A Minibinder for Cyanobacterial TonB

The binder covered two neighbouring surfaces of the energy transducer TonB from Cyanophyceae: a strand-edged groove lined with nonpolar residues, and a sheet face mixing charged and nonpolar side chains.

Target: MGDRPIEDRNINDNPSQLISASSETIPRDLAPADLEPGTRLDVRLIIETDGRANVVLVLKQPGDQPLGPNYEQFAQRIINNWQFAPASNDGFGPVVSNHAVDLRIESP

Starting binder, 70 residues: SFYVRLNGASGFKDKGYSDEQIKKILIEEAKRSKEFYRKNYESLRRELKNAGFSDEQVKEIVEEVKKELQ

A model of the two together, with the target as the first chain:
């Protein structure tokens, strides 16, 4: 069953969607010690069937360098305030899916 | 303090990742989401096909991930 060929349209009928995102001012003591203004983060997520988002991987842009647990925790704190719709397939209901968002870090 | 906001939600190609980088990222993502991927290799196959990998590349990558997740 899981060995069926991945021929075409190997995406969900209804992909996960970011419904709303909020901007937030974060105290420096809740941020990674080496975070700098101007930083961009590619945040890779798993979106659960109820719309909860879990940070899986954080990458510093530009490039593909994974960042450590402090960045994962930081991103999770921010993403917790956002709202996602889960992916779904017609006739089968919601499914777990991957999603990515891009964060910008600025001075207030 | 820091001001944090959504910069954009875009795919790999919009961010300028090469095919090699996309493969590396998806493998690392799978390693960090072992419980999800053990139950959902079809989802990994879908993401690889969406990223533009050939059927042969998808099979190879999925097998690599399976070995990593055992």
């Amino acid at each position: 069953m899981g060995d069926r060929p991945i021929e075409d349209r190997n995406i969900n009928d209804n992909p996960s969607q970011l419904i709303s995102a909020s901007s937030e001012t974060i105290p420096r003591d809740l941020a990674p010690a080496d975070l700098e203004p101007g930083t961009r983060l590619d945040v890779r997520l798993i979106i659960e069937t109820d719309g909860r988002a879990n940070v899986v991987l954080v990458l510093k842009q530009p490039g593909d360098q994974p960042l450590g647990p402090n960045y994962e925790q930081f991103a999770q704190r921010i993403i917790n305030n956002w709202q996602f719709a889960p992916a779904s397939n017609d006739g089968f209901g919601p499914v777990v899916s991957n999603h990515a968002v891009d964060l910008r870090i600025e001075s207030p | 303090s820091f001001y944090v906001r959504l910069n954009g939600a875009s795919g790999f190609k919009d961010k300028g990742y090469s095919d090699e980088q996309i493969k590396k990222i998806l493998i690392e993502e799978a390693k960090r989401s072992k419980e999800f991927y053990r139950k959902n290799y079809e989802s990994l196959r879908r993401e690889l096909k969406n990223a533009g990998f050939s059927d042969e590349q998808v099979k190879e990558i999925v097998e690599e991930v399976k070995k990593e997740l055992q």

All structures and binding effects here were computed, and would need experiments to confirm them.

The binder's first strand lay in the groove, making backbone hydrogen bonds on both sides. Its Phe2 packed against target Leu35 and Ile105, its Val4 against Ile78 and Leu103, and its Leu6 against Leu18, Ala21 and Trp82. On the sheet face, binder Tyr17 hydrogen-bonded to target Asp42, and binder Glu29 formed a salt bridge with target Arg44. Each mutant carried swaps in the best binder so far, called the parent.

For the mutant carrying Tyr3→His/Tyr17→Phe/Glu47→Asp, predicted association was strongly disfavored relative to the parent. No reliable pose emerged. In the parent, Tyr3 had hydrogen-bonded to target Ser23, Tyr17 to target Asp42 and Gln61, and Glu47 had touched target Asn98. Phenylalanine lacks tyrosine's hydroxyl, a plausible cost, though the swaps could not be separated.

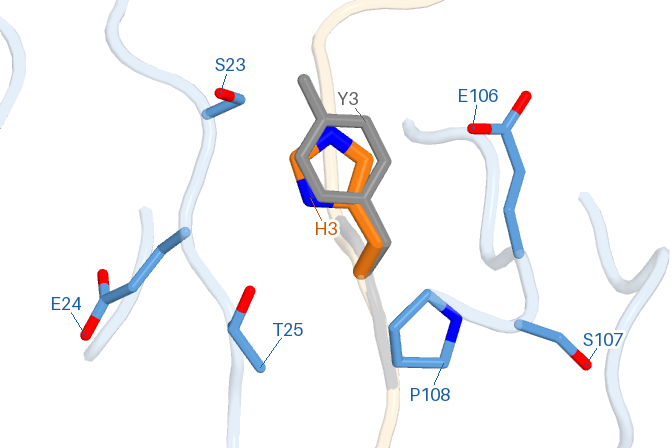
Binder Tyr3→His near target Ser23 and Glu106, with the old side chain gray, the new one orange and target residues blue. Each close-up shows one of several predicted models, with close polar atoms joined by dashes; the text counts only contacts that most of the models share.

The binder bearing Phe2→Tyr/Tyr17→His underperformed the parent in predicted binding. Its Tyr2 kept most of the old packing and added hydrogen bonds to target Arg28 and the Leu35 backbone. The shorter His17, however, lost the bonds to target Asp42 and Gln61 and only grazed Asp64, which may have outweighed that gain.

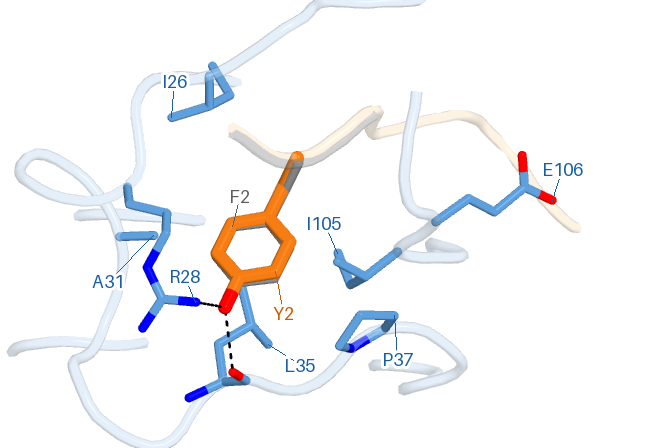
Binder Phe2→Tyr among target Arg28, Leu35 and Ile105.

Once Glu29→Tyr/Lys49→Arg/Asn50→Lys was made, the modelled grip was far looser than the parent's. The complex was too uncertain to read. Binder Lys49 had been peripheral and Asn50 had rested on target Ile11. Replacing the salt bridge to target Arg44 with a bulky ring was one possible cause.

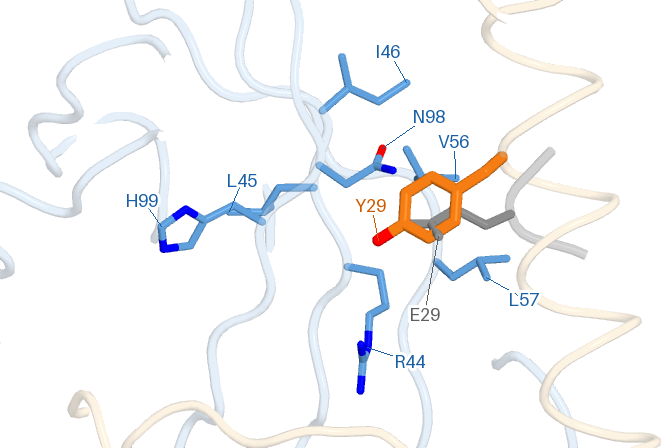
Binder Glu29→Tyr near target Arg44, Ile46 and Val56.

The predicted effect of Arg5→Trp/Glu29→Met/Glu42→Gln was weaker binding. Binder Trp5 kept the backbone bond to target Arg104, Met29 packed against target Arg44, Val56 and Leu57, and Gln42 stayed peripheral. The salt bridges to target Glu106 and Arg44 were gone, and a new one from binder Lys15 to target Asp102 apparently did not compensate.

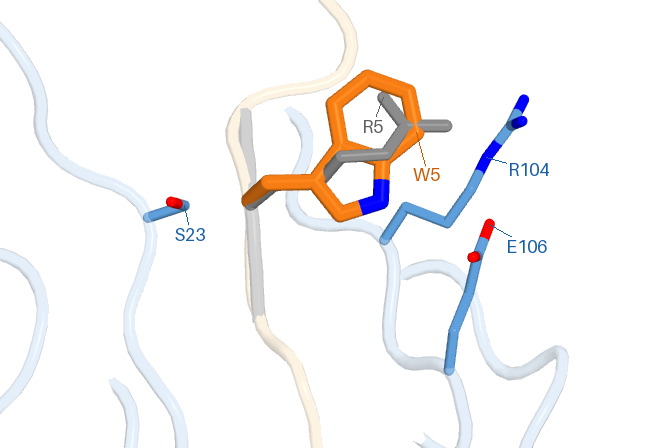
Binder Arg5→Trp beside target Ser23, Arg104 and Glu106.

With Val4→Ile/Tyr17→Phe/Glu29→Asp, the binder was expected to bind far less tightly. It could not be placed with confidence. The swaps enlarged a groove residue, removed the hydroxyl facing target Asp42 and shortened the acid reaching target Arg44, so damage to that polar patch was a reasonable suspicion.

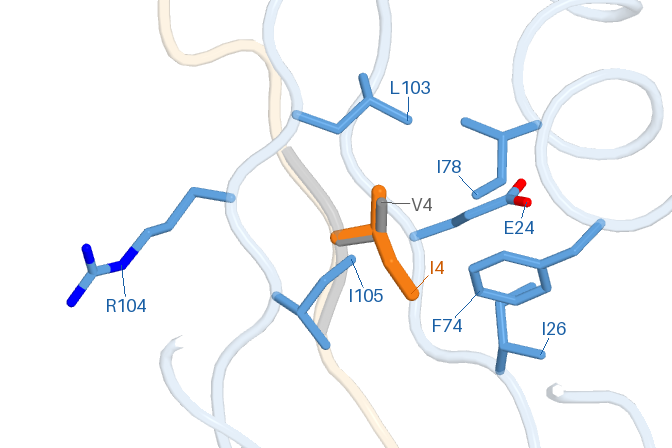
Binder Val4→Ile among target Ile78, Leu103 and Ile105.

For the mutant carrying Ser43→Lys/Glu47→Leu, computed association was heavily disfavored, and the starting design remained the parent. Both original residues had lain near target Asn98, the serine only marginally. With no trustworthy mutant structure, these modest contacts did not explain so large a loss.

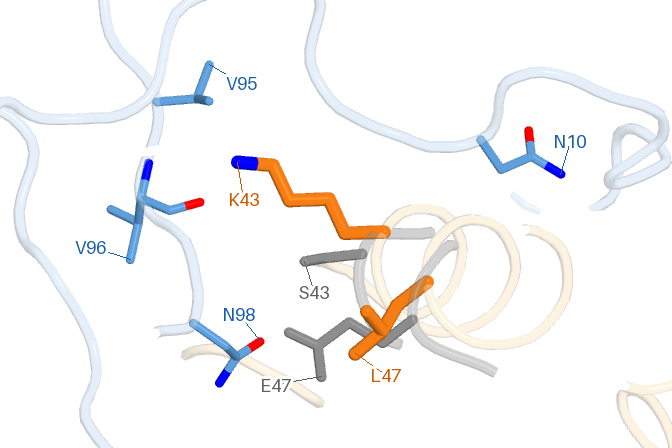
Binder Ser43→Lys/Glu47→Leu overlaid on the parent's pose, near target Asn10, Val96 and Asn98.

The binder bearing Leu6→Trp/Arg32→Lys/Glu42→Lys outperformed the parent in predicted binding and replaced it. Its Trp6 met target Leu18, Ala21 and Trp82, as leucine had, and the larger ring may have filled that nonpolar pocket better. Binder Lys32 preserved the salt bridge to target Glu72, while Lys42 only brushed target Ile11. No swap could be credited alone.

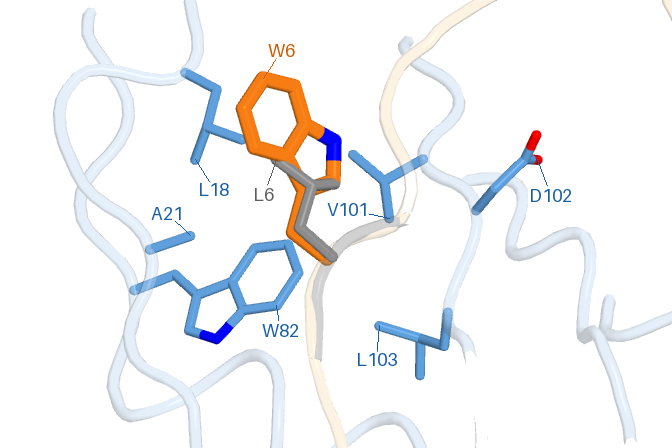
Binder Leu6→Trp against target Leu18, Ala21 and Trp82.

Once Gln21→Arg/Lys32→Asn was made, the predicted grip was much looser than the new parent's. No dependable pose was found. Binder Gln21 had packed against target Asp64, and Lys32 had lain across target Val56 and Leu57 while pairing with Glu72. A short, neutral asparagine could not keep that salt bridge, which perhaps contributed.

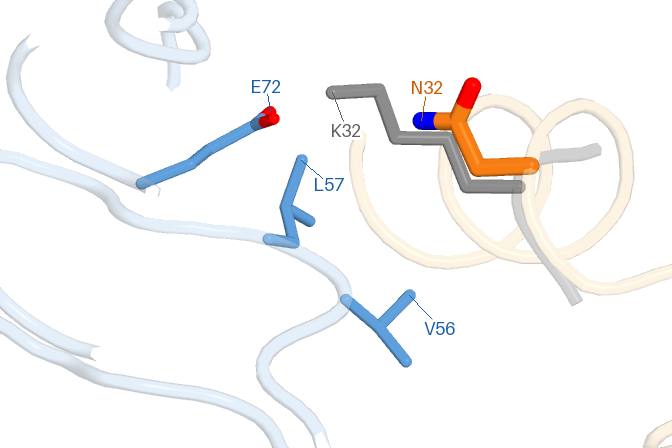
Binder Lys32→Asn overlaid on the parent's pose, near target Val56, Leu57 and Glu72.

The computed effect of Phe12→Leu/Glu28→Ile/Lys42→Gln was weaker binding. Binder Leu12 still touched target Arg44 and Gln42 remained marginal, but Ile28 lost the glutamate's packing against target Leu57 and Pro66. The binder also shifted, and its Gln21 no longer rested on target Asp64, suggesting a less well seated first helix.

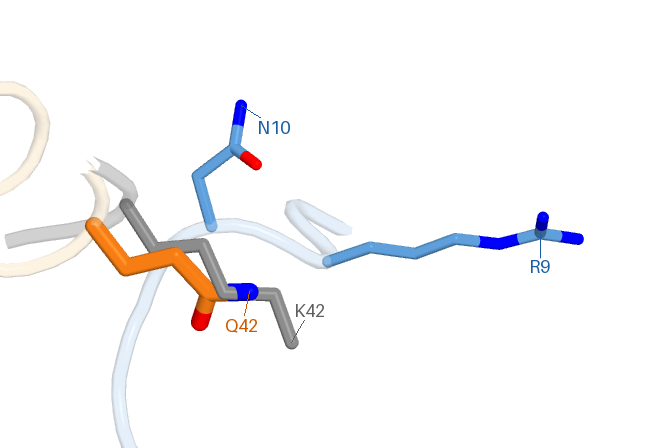
Binder Lys42→Gln near target Arg9 and Asn10, with the parent overlaid on the mutant's pose.

With Trp6→Met/Glu28→Phe/Ser33→Phe, the binder was expected to bind less tightly. Both phenylalanines kept their predecessors' partners, so their bulk reached nothing new. Binder Met6 held target Leu18 and Trp82 but lost Ala21, which leucine and tryptophan had both reached. Poorer filling of that pocket was a plausible reason.

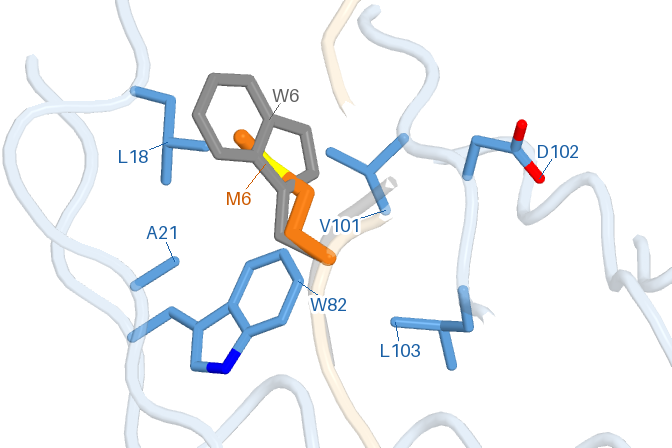
Binder Trp6→Met near target Leu18, Ala21 and Trp82.

For the mutant carrying Phe2→Ser/Trp6→Leu/Glu29→Ala, modelled association was sharply disfavored. Its placement was unresolved, but every swap shrank an interface residue. Serine could hardly replace a ring nestled among target Ala31, Leu35, Pro37 and Ile105, and alanine could not pair with target Arg44, so the losses probably accumulated.

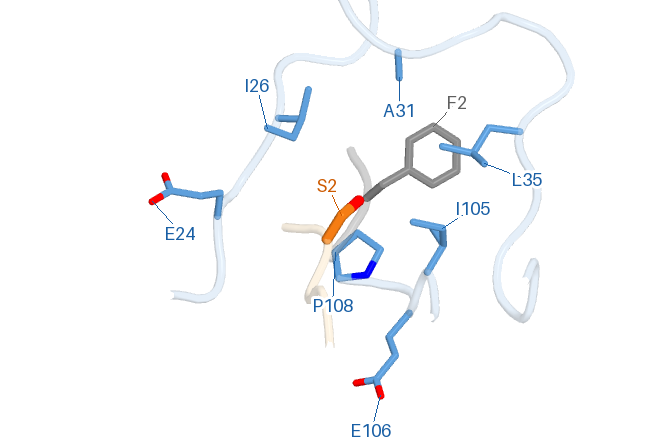
Binder Phe2→Ser near target Ala31, Leu35 and Ile105.

The binder bearing Val4→Ile/Ala9→Lys/Phe36→Tyr was predicted to perform like the parent, which was retained. Its Ile4 gained target Ile26 and Phe74 but lost Leu103 and the backbone bond to Glu24. Its Tyr36 kept target Ile46 while trading Val96, Ser97 and Asn98 for Glu48 and Asn54, and its Lys9 found no stable partner. Isoleucine was thus tolerable here, which cast more suspicion on its earlier companions, Tyr17→Phe and Glu29→Asp.

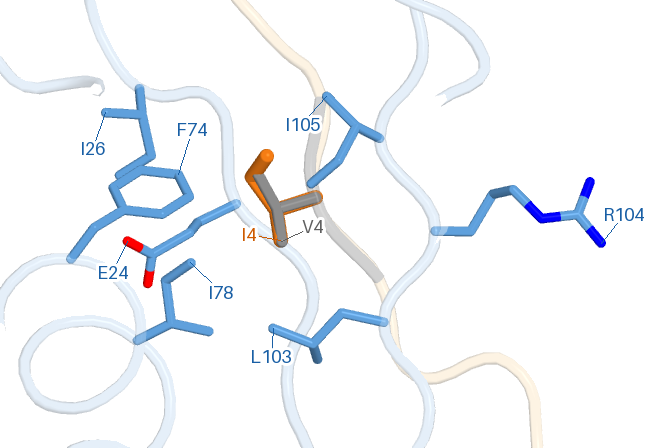
Binder Val4→Ile among target Ile26, Phe74 and Ile78.

Once Ser1→Asn/Glu29→Tyr/Phe36→Trp was made, the computed grip was far looser. No credible complex resulted. Binder Ser1 had been marginal, whereas Glu29 had paired with target Arg44 and Phe36 had covered target Ile46 and Val96 through Asn98. Larger rings may have crowded this face, and both mutants containing Tyr29 fared very poorly.

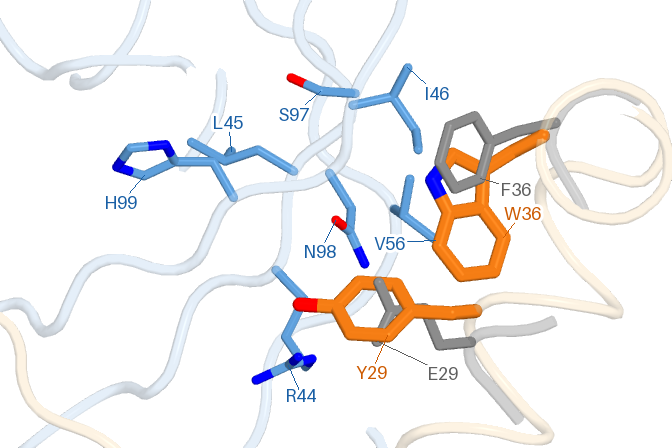
Binder Glu29→Tyr/Phe36→Trp overlaid on the parent's pose, near target Arg44, Ile46 and Asn98.

The predicted effect of Ser1→Tyr/Arg46→Tyr/Glu47→Leu was much weaker binding. The new contacts could not be established. In the parent, Arg46 had packed against target Ile11 and Glu47 had hydrogen-bonded to target Asn98, which leucine's side chain cannot do. Every swap of Glu47 accompanied a large loss, though none was tested alone.

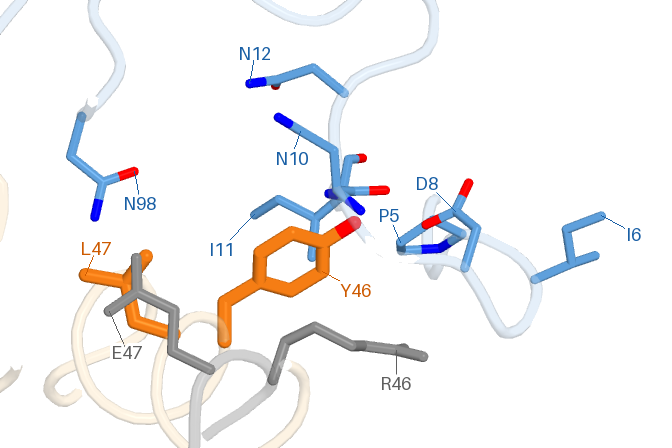
Binder Arg46→Tyr/Glu47→Leu overlaid on the parent's pose, near target Ile11, Asn12 and Asn98.

With Ala9→His/Ile25→Val/Ser43→Ala, the binder was expected to bind more tightly, and it became the parent. Its Val25 kept the packing against target Leu59 and Asp64, His9 had no persistent partner, and Ala43 stayed at the fringe. Binder Asn7 picked up target Leu103, but the contacts did not clearly explain the gain.

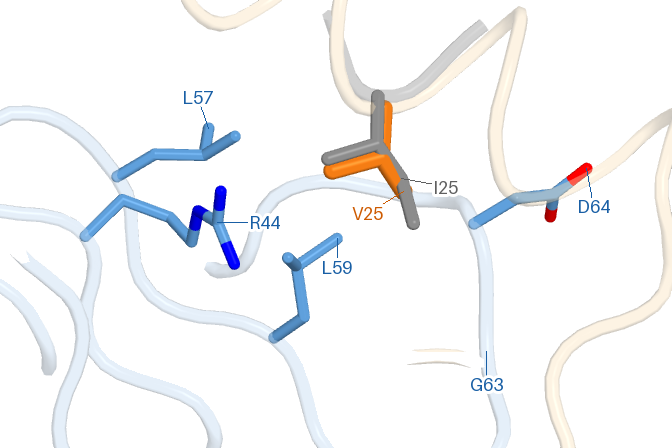
Binder Ile25→Val near target Leu57, Leu59 and Asp64.

For the mutant carrying Gly8→Ile/Glu29→Ile, predicted association was favored over the parent, and both swaps were carried forward. Where glycine had offered no side chain, binder Ile8 packed against target Leu18, Phe84, His99 and Val101. The pose shifted, and binder Ile29 gave up the salt bridge to target Arg44 to lie against Ile46, Val96, Ser97 and Asn98. The backbones of binder His9 and Gly11 gained hydrogen bonds to target Ala100 and Arg44, respectively. Added nonpolar burial and longer strand pairing probably repaid the lost charge pair.

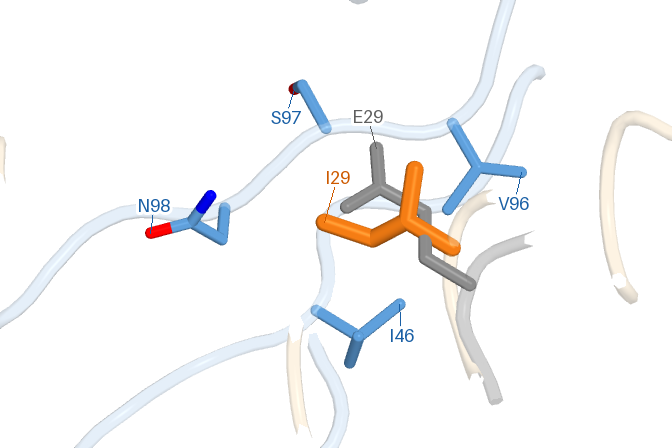
Binder Glu29→Ile near target Ile46, Val96 and Asn98, with the parent overlaid on the mutant's pose.

The binder bearing Ile8→Gln/Tyr17→Thr/Arg46→Glu greatly underperformed this parent in predicted binding. Its pose was uncertain, but each swap had a possible cost. Glutamine brought a polar amide to a largely nonpolar pocket, threonine was probably too short to reproduce tyrosine's hydrogen bonds to target Asp42 and Arg44, and glutamate reversed the charge beside target Ile11.

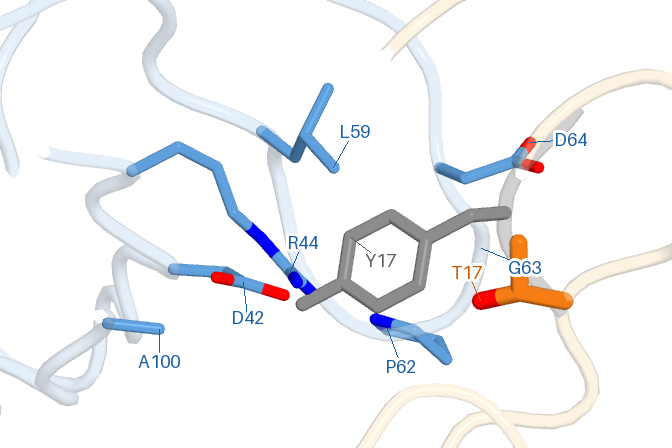
Binder Tyr17→Thr near target Asp42, Arg44 and Leu59.

Once Tyr3→Phe/Gly11→Ala was made, the modelled grip was far looser, and the parent stood. No reliable structure was available. Binder Tyr3 had already lost its hydrogen bond to target Ser23, so the missing hydroxyl was no obvious explanation. Alanine may have strained the loop where binder Gly11 bonded to target Arg44, since glycine allows backbone angles that other residues resist.

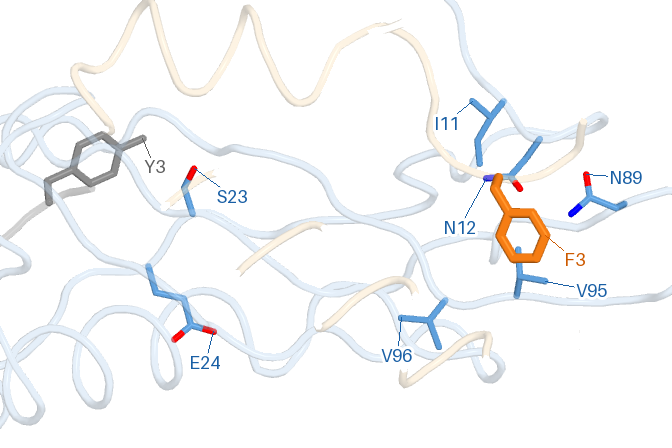
Binder Tyr3→Phe overlaid on the parent's pose, with target Ser23 and Glu24 among the residues drawn.

The best design overall carried Leu6→Trp/Gly8→Ile/Ala9→His/Ile25→Val/Glu29→Ile/Arg32→Lys/Glu42→Lys/Ser43→Ala. It was predicted to bind far better than the start, with a confidently modelled interface.

Final binder: SFYVRWNIHSGFKDKGYSDEQIKKVLIEIAKKSKEFYRKNYKALRRELKNAGFSDEQVKEIVEEVKKELQ

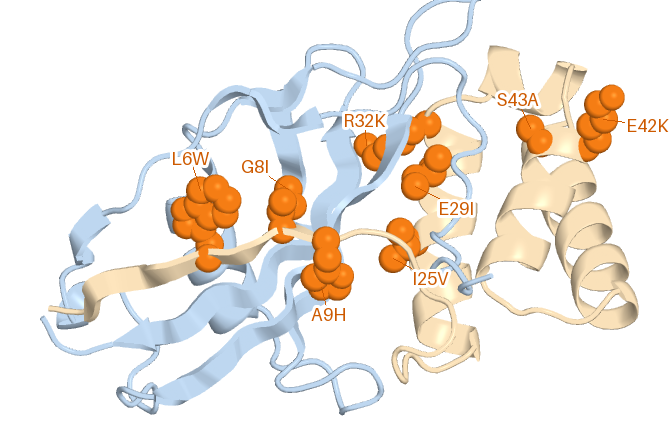
The final complex, with the target pale blue, the binder pale orange and side chains that differ from the start as orange spheres.

The predictions favored a binder strand paired through its backbone with target Ile26, Ala100, Asp102, Arg104 and Glu106, with alternating nonpolar side chains filling the groove. That meant an aromatic ring at binder position 2, valine or possibly isoleucine at 4, tryptophan at 6 and isoleucine at 8. On the strand's other face, Arg5 supplied a positive charge for target Glu106.

Beyond the strand, they favored binder Gly11 and Tyr17 as hydrogen-bond partners for the target's Asp42 and Arg44 patch. In the final pose, binder Val25 packed against target Arg44 and Asn98, Ile29 against target Ile46 and Val96, and Phe36 against target Phe92. Binder Lys32 paired with target Glu48, while Arg46 and Glu47 rested on target Ile11.

They disfavored mutants with small or polar residues in the groove, replacements for Gly11, Tyr17 or Glu47, tyrosine at 29, or a short neutral residue at 32. Giving up the binder's Glu29 salt bridge paid off only when isoleucines arrived together at 8 and 29. Because every mutant combined swaps, these preferences were better supported as combinations than as rules for single positions.